Student: The starting design is a 71-residue minibinder against UPF0227 protein Ssed_2836 from Shewanella sediminis.

Target: MILYLHGFDATSPGNHEKMRQLQFIDKDVRLVSYSTLHPKHDMQHLLNEVSRQLQQSDDSDPIIIGVGLGAYWAERIGFLNGIRSVLINPNLNPQENMVGRIDRPEEYADIAGKCVSEFRGKNQGKALVILSRKDQVNDNQSVSEQLGGFYQICWDEEQPHKFPVLASHLPQINLFKQA

Starting design: SKRYRRSVANLAYKIRQLIEMGADPDKMETHIRQAEARLPTIEGAEREEAEALLAEARQKLAEAREELRRQ

The two are predicted to dock like this:
């Protein structure tokens, strides 16, 4: 089973394109929707819904995959559920870059203070990070420096931030799911 | 076919997170007791870590109950 978390733009066509491509690895690809607007509510919803989906699957090696804001959640929700995650162009600083885009961006700062300081050292090697060099939204050099001590970093030379084409990375994602 | 099962350590982290988000203390205590009942199935450093994390979850539960009494 592969759980998929969309980015801030929940209706981006790139979401469905990535989900179709992931079906070459595993037929059981499930979108887990969340509001993107209410961080504390989204965390509670994702914790409950991902746990429910995992309990309904016989897969011994489930993974959670996210893009942008969805990768922020995939890392945390993956850790809390004890599953591997794939982080595509992750938003590591929603407390800063969601200012002016949502009503209560300070909720991300509170979540970061309660969650981030405790988990990456205990999550060593449990995520695969895929970063676009052409990403105009993320500072992916900074992302690679922050995460490279914990997780394998894979660079893509062609994809934009929303990363609609996963095809060249599917073999590596498959090996990572099975590891 | 082996089914996915969360480790006791990851379960303790999840319980702590839910307590901090305002989950029902009586439900969280039930989940802590269920996790503690699994401790005999693990040994060594893994067991010691799980015991420490469950003790932390119980401390957070006690703090949450005290905060509710102040309201």
């Amino acid at each position: 089973m592969i759980l998929y978390l969309h980015g801030f733009d929940a209706t981006s066509p790139g979401n469905h394109e990535k989900m179709r491509q992931l079906q070459f690895i595993d037929k059981d690809v499930r979108l887990v929707s969340y509001s993107t607007l209410h961080p504390k509510h989204d965390m509670q919803h994702l914790l409950n819904e991902v746990s429910r989906q995992l309990q309904q699957s016989d897969d011994s090696d489930p993974i959670i995959i996210g893009v942008g804001l969805g990768a922020y959640w995939a890392e945390r929700i993956g850790f809390l559920n004890g599953i591997r995650s794939v982080l595509i162009n992750p938003n590591l600083n929603p407390q800063e870059n969601m200012v002016g885009r949502i009503d209560r961006p300070e909720e991300y700062a509170d979540i970061a203070g309660k969650c981030v300081s405790e988990f990456r050292g205990k999550n060593q090697g449990k995520a695969l990070v895929i970063l676009s060099r052409k990403d105009q939204v993320n500072d992916n050099q900074s992302v690679s420096e922050q995460l490279g001590g914990f997780y394998q970093i894979c660079w893509d030379e062609e994809q934009p931030h929303k990363f609609p084409v996963l095809a060249s990375h599917l073999p590596q994602i498959n090996l990572f799911k099975q590891a | 076919s082996k089914r996915y099962r969360r480790s006791v350590a990851n379960l303790a982290y999840k319980i702590r997170q839910l307590i901090e988000m305002g989950a029902d203390p009586d439900k969280m205590e039930t989940h802590i007791r269920q996790a503690e009942a699994r401790l005999p199935t693990i040994e060594g450093a893994e067991r010691e870590e799980a015991e420490a994390l469950l003790a932390e979850a119980r401390q957070k539960l006690a703090e949450a109950r005290e905060e509710l009494r102040r309201q």

How does it sit on the target?

Tutor: It has no reliably predicted placement. All structures and effects here come from computation, not from laboratory measurement. Each candidate is compared with the parent sequence, the best design so far.

Student: What about N10I and R16K, in the binder's first helix?

Tutor: Neither original residue has dependable contacts, and the candidate is predicted to bind just as poorly. Its placement remains uncertain, and the parent sequence stays.

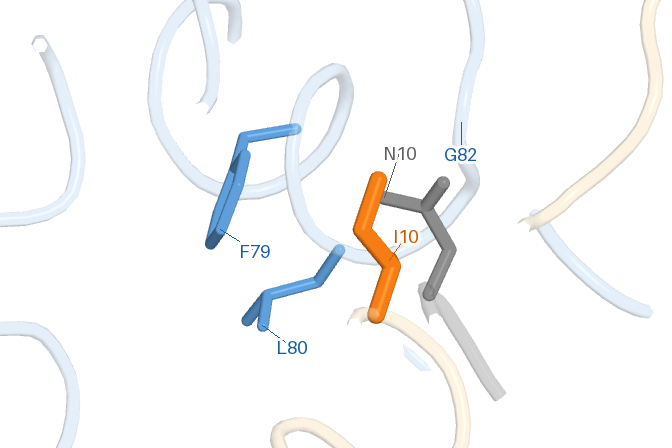
N10I near target F79, L80 and G82, with the old side chain gray, the new one orange and target residues blue. Here and below, any dashes link polar atoms that lie close in one sampled model; the description keeps to bonds found in a majority of the models.

Student: And R3K in the opening loop, with K14Q and R16I in the first helix, again without clear prior contacts?

Tutor: This is predicted to bind far better and becomes the parent sequence. Binder K3 hydrogen-bonds to the backbone of target Q55, binder Q14 rests against target L47, and I16 makes no consistent contact. Removing a charge beside leucine may help, but no edit can be credited individually.

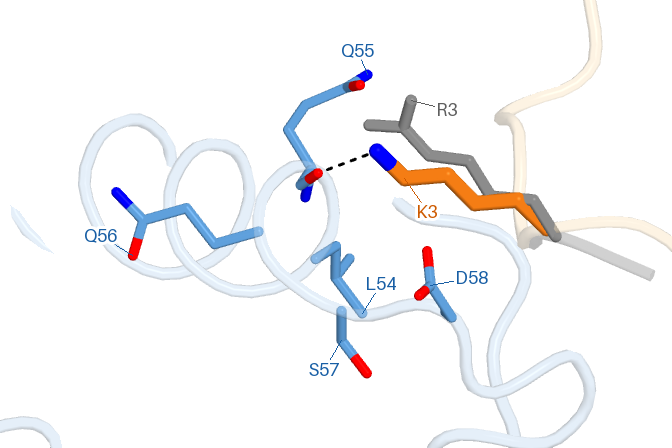
R3K beside target L54 through D58.

Student: What about K3R, E20D and M21G?

Tutor: Binder K3 bonds to target Q55, while in the first helix E20 lies against target K114, and M21 against target K40 and M43. The predicted effect is negative, with no trustworthy placement. Glycine removes a hydrophobic side chain, a plausible cost, though the other edits could contribute.

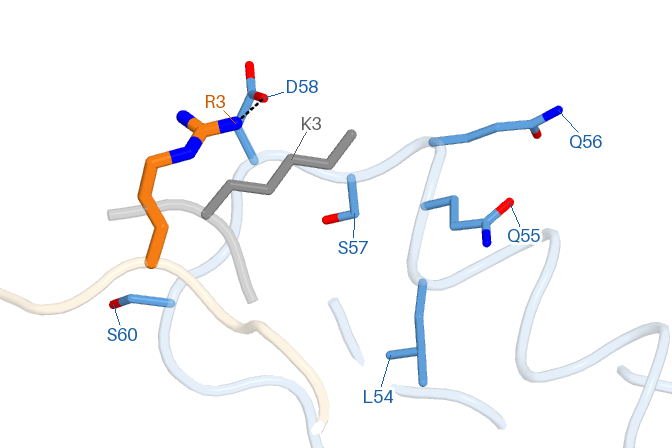
K3R near target Q55, S57 and D58.

Student: Suppose only M21K is made, replacing the methionine against target K40 and M43?

Tutor: That is predicted to weaken binding greatly, and the binder's position becomes uncertain. A positive charge probably suits neither the target's nearby lysine nor its nonpolar methionine.

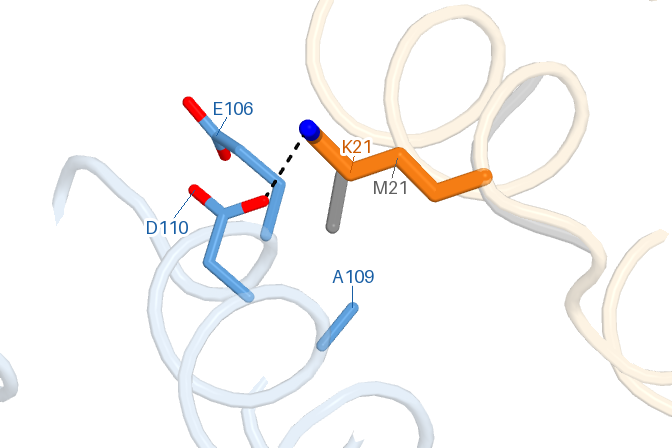
M21K with target E106, A109 and D110, the old binder overlaid on the new pose.

Student: What does K3Y do to the lysine that bonds to target Q55's backbone?

Tutor: It is predicted to be very damaging. No reliable arrangement remains to explain why, though this loop position may prefer a flexible, positive side chain to a ring.

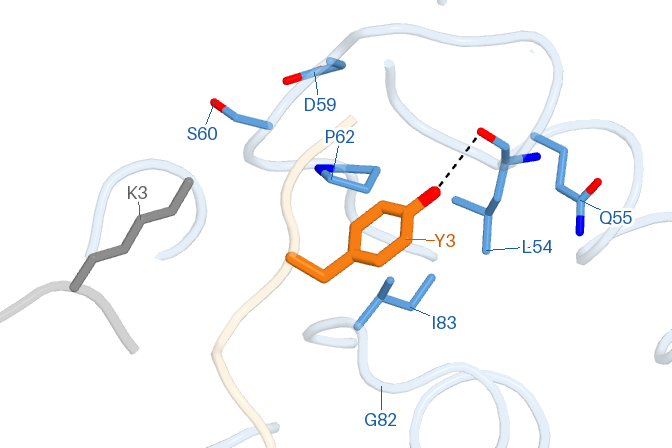
K3Y near target L54, Q55, P62 and I83, the old binder overlaid on the new pose.

Student: How about A12V, Y13I and E20G, all in the first helix?

Tutor: Binder A12 has no regular partner, Y13 touches target F79 and K122 and hydrogen-bonds to the latter, and E20 touches target K114. The candidate is predicted to bind worse and cannot be placed with confidence. Losing the aromatic ring may matter, but the edits are not separated.

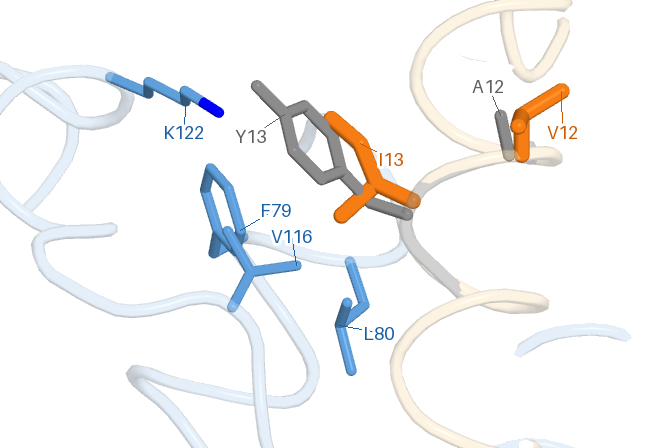
Y13I and A12V with target F79, L80, V116 and K122.

Student: What if Y13E replaces that tyrosine, while Q17W replaces a first-helix glutamine touching target M43 and C115?

Tutor: Together they are predicted to weaken binding. Binder E13 still touches target F79 and forms a salt bridge with K122. Binder W17 spreads over target M43, I77, L80, C115 and V116, while binder R6 loses its hydrogen bond to target S51. The added contacts apparently fail to repay what is lost.

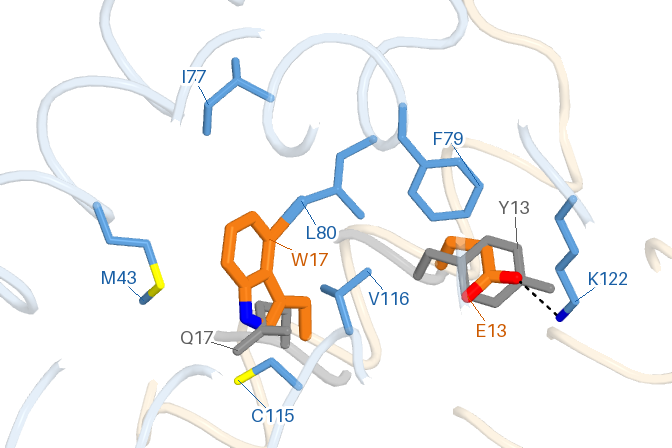
Q17W and Y13E among target M43, F79, L80, C115 and K122.

Student: And Y13E alone, at the contact with target F79 and K122?

Tutor: The predicted effect is negative, so the parent sequence stands. The placement becomes unreliable. Glutamate could complement the lysine's charge, but probably cannot replace tyrosine's broad surface against phenylalanine.

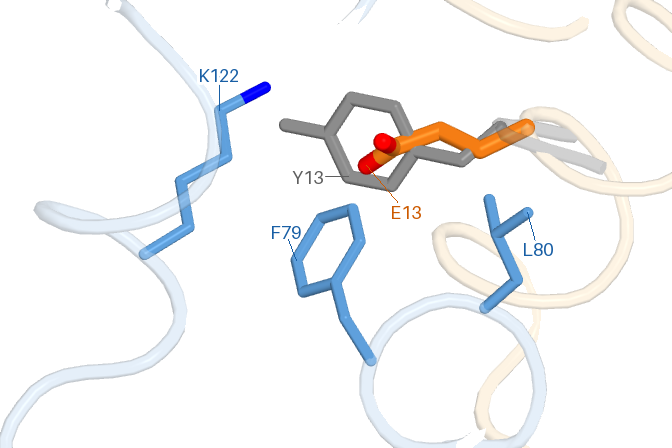
Y13E beside target F79, L80 and K122.

Student: What about E20G and M21I, where the old residues touch target K114, K40 and M43?

Tutor: The pair is predicted to strengthen binding greatly, and both edits enter the parent sequence. The backbone of binder G20 hydrogen-bonds to target K114, and I21 keeps target K40 and M43 while reaching I111. Binder K3 gains a salt bridge with target D58, and binder L18 meets target Q44. Glycine may let the helix approach while branched isoleucine fills the hydrophobic patch, though their shares are unknown.

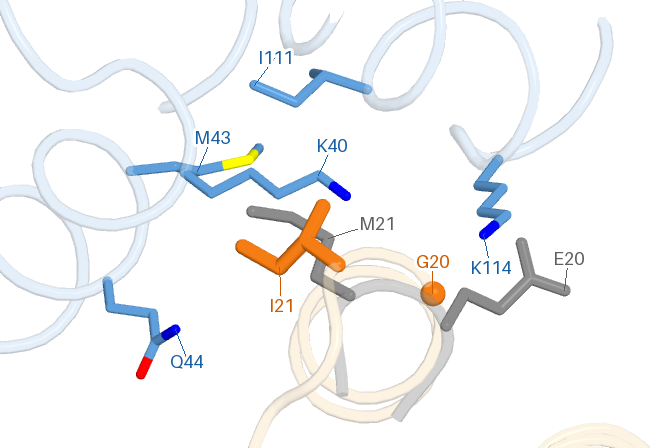
M21I and E20G with target K40, M43, I111 and K114.

Student: How does R6I fare? That loop arginine hydrogen-bonds to target S51 and N81 and leans on N81.

Tutor: It is predicted to be advantageous and is carried forward. Yet binder I6 only grazes target L80 and N81, so the contacts do not explain the gain.

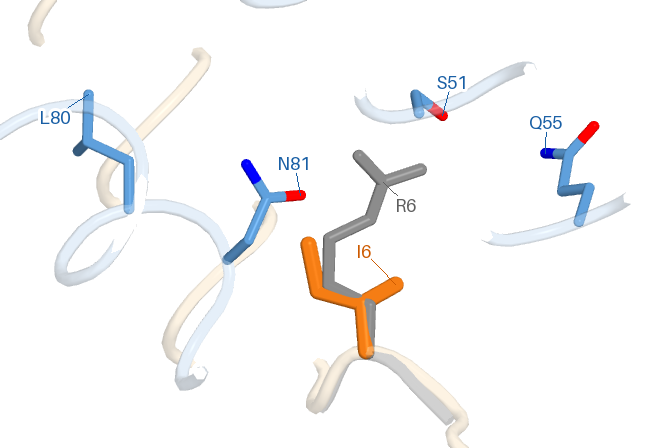
R6I near target S51, Q55, L80 and N81.

Student: And K3L with Q14Y?

Tutor: In the parent sequence, binder K3 rests on target D58. Binder Q14 touches target L47 and L80, hydrogen-bonding to L80's backbone and to N81. The candidate is predicted to bind far worse, with no dependable placement. Tyrosine may be too bulky for glutamine's niche, and leucine removes a positive charge near aspartate; either could be responsible.

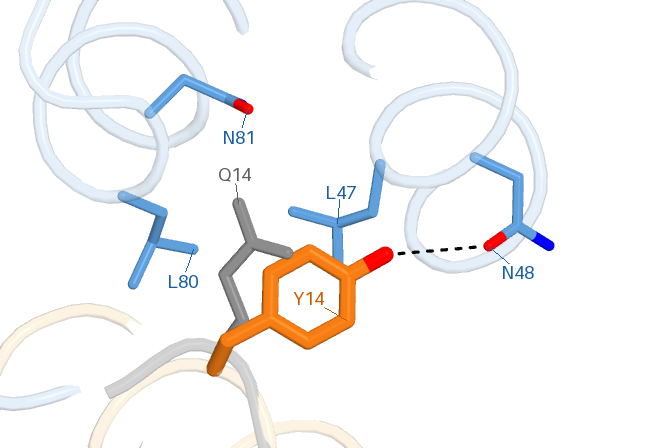
Q14Y with target L47, N48, L80 and N81.

Student: What about K3R with Q17W? Binder K3 touches target D58, while Q17 touches target M43 and bonds to K114's backbone.

Tutor: They are predicted to be tolerated, without a gain, so neither is kept. Binder R3 forms a salt bridge with target D58. Binder W17 covers target M43, R76, F79, L80, C115, V116 and F119, but binder Y13 loses its packing against target V116 and K122. The gains and losses may cancel.

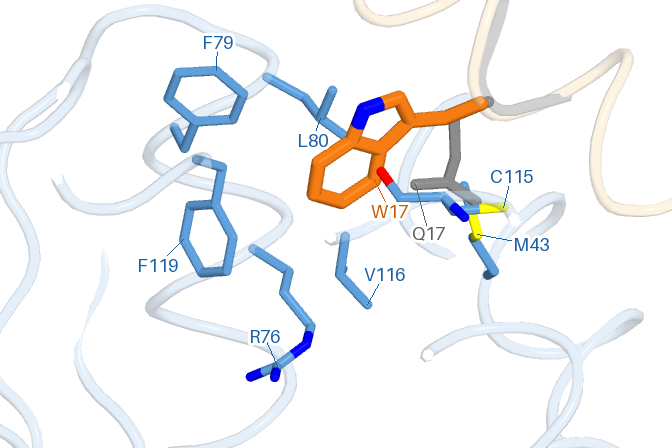
Q17W among target M43, R76, F79, L80, C115, V116 and F119.

Student: And Q17W by itself, replacing that same glutamine beside target M43 and K114?

Tutor: Predicted binding is essentially unchanged, and the parent sequence stays. Tryptophan again covers a broad patch, but the bond to target K114 goes, as does the packing of binder N10 on target L80 and binder Y13 on target V116. The ring seems to gain contacts at its neighbours' expense.

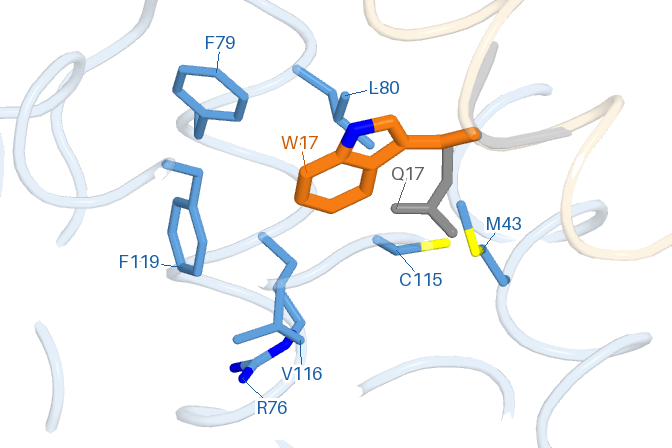
Q17W with target M43, F79, L80, C115 and F119.

Student: What happens with K3R and G20E, where binder K3 touches target D58 and G20's backbone bonds to target K114?

Tutor: This combination is predicted to be damaging and is dropped. Binder R3 adds hydrogen bonds to the backbone of target Q55 and S57. Binder E20 keeps the K114 bond, lies against that lysine and bonds to target C115's backbone, while binder Q17 loses its K114 bond. These contacts offer no clear explanation.

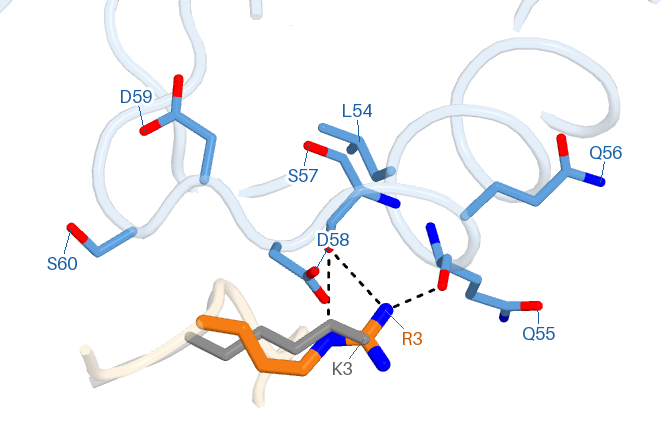
K3R alongside target L54 through S60.

Student: And K3R alone, at the contact with target D58?

Tutor: The predicted effect is neutral, so lysine stays. Binder R3 makes a salt bridge with target D58 and bonds to the backbone of Q55 and S57, while binder Q17 again loses its bond to target K114. Arginine appears to be an adequate substitute, which points to G20E as the liability in the previous candidate.

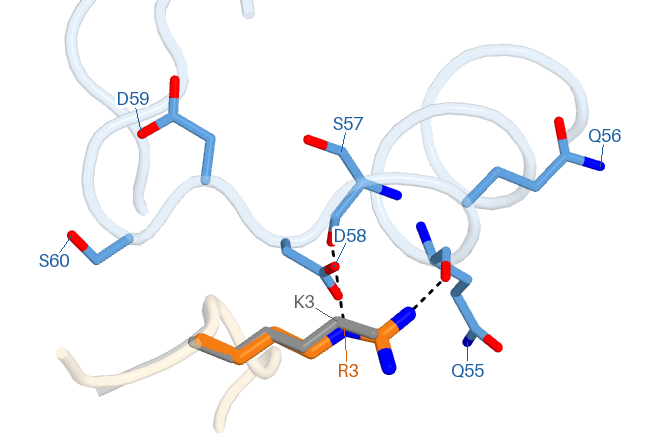
K3R alongside target Q55 through S60.

Student: Which design is best overall?

Tutor: The one carrying R3K, R6I, K14Q, R16I, E20G and M21I. It has a confidently modelled interface and is predicted to bind far better than the start.

Final design: SKKYRISVANLAYQIIQLIGIGADPDKMETHIRQAEARLPTIEGAEREEAEALLAEARQKLAEAREELRRQ

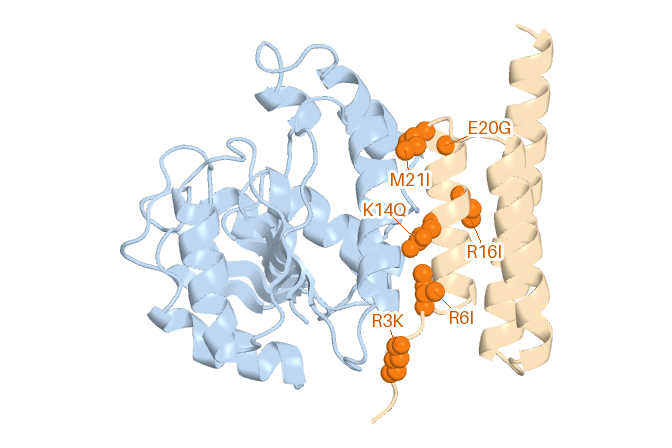
The whole final complex, with the target pale blue, the binder pale orange and side chains differing from the start as orange spheres.

Student: What does this target want from a binder?

Tutor: The predictions favor a loop and helix that mix hydrophobic packing with backbone hydrogen bonds. In the loop, they favor lysine or arginine at position 3 beside target D58. Binder Y4, never varied, nestles against target L54, P62 and I83 and pairs its backbone with D59. Isoleucine is preferred to arginine at 6, for unclear reasons.

Along the helix, they favor tyrosine at 13 against target F79 and K122, glutamine at 14 beside target L47, L80 and N81, and glycine at 20 together with hydrophobic isoleucine at 21, near target K114, M43 and I111. Binder N10 and L18 add packing, and position 17 accepts glutamine or tryptophan, with no benefit from the extra bulk.

They disfavor tyrosine at 3, glutamate at 13, lysine at 21 and probably glutamate at 20. Leucine at 3 and tyrosine at 14 are disfavored as a pair.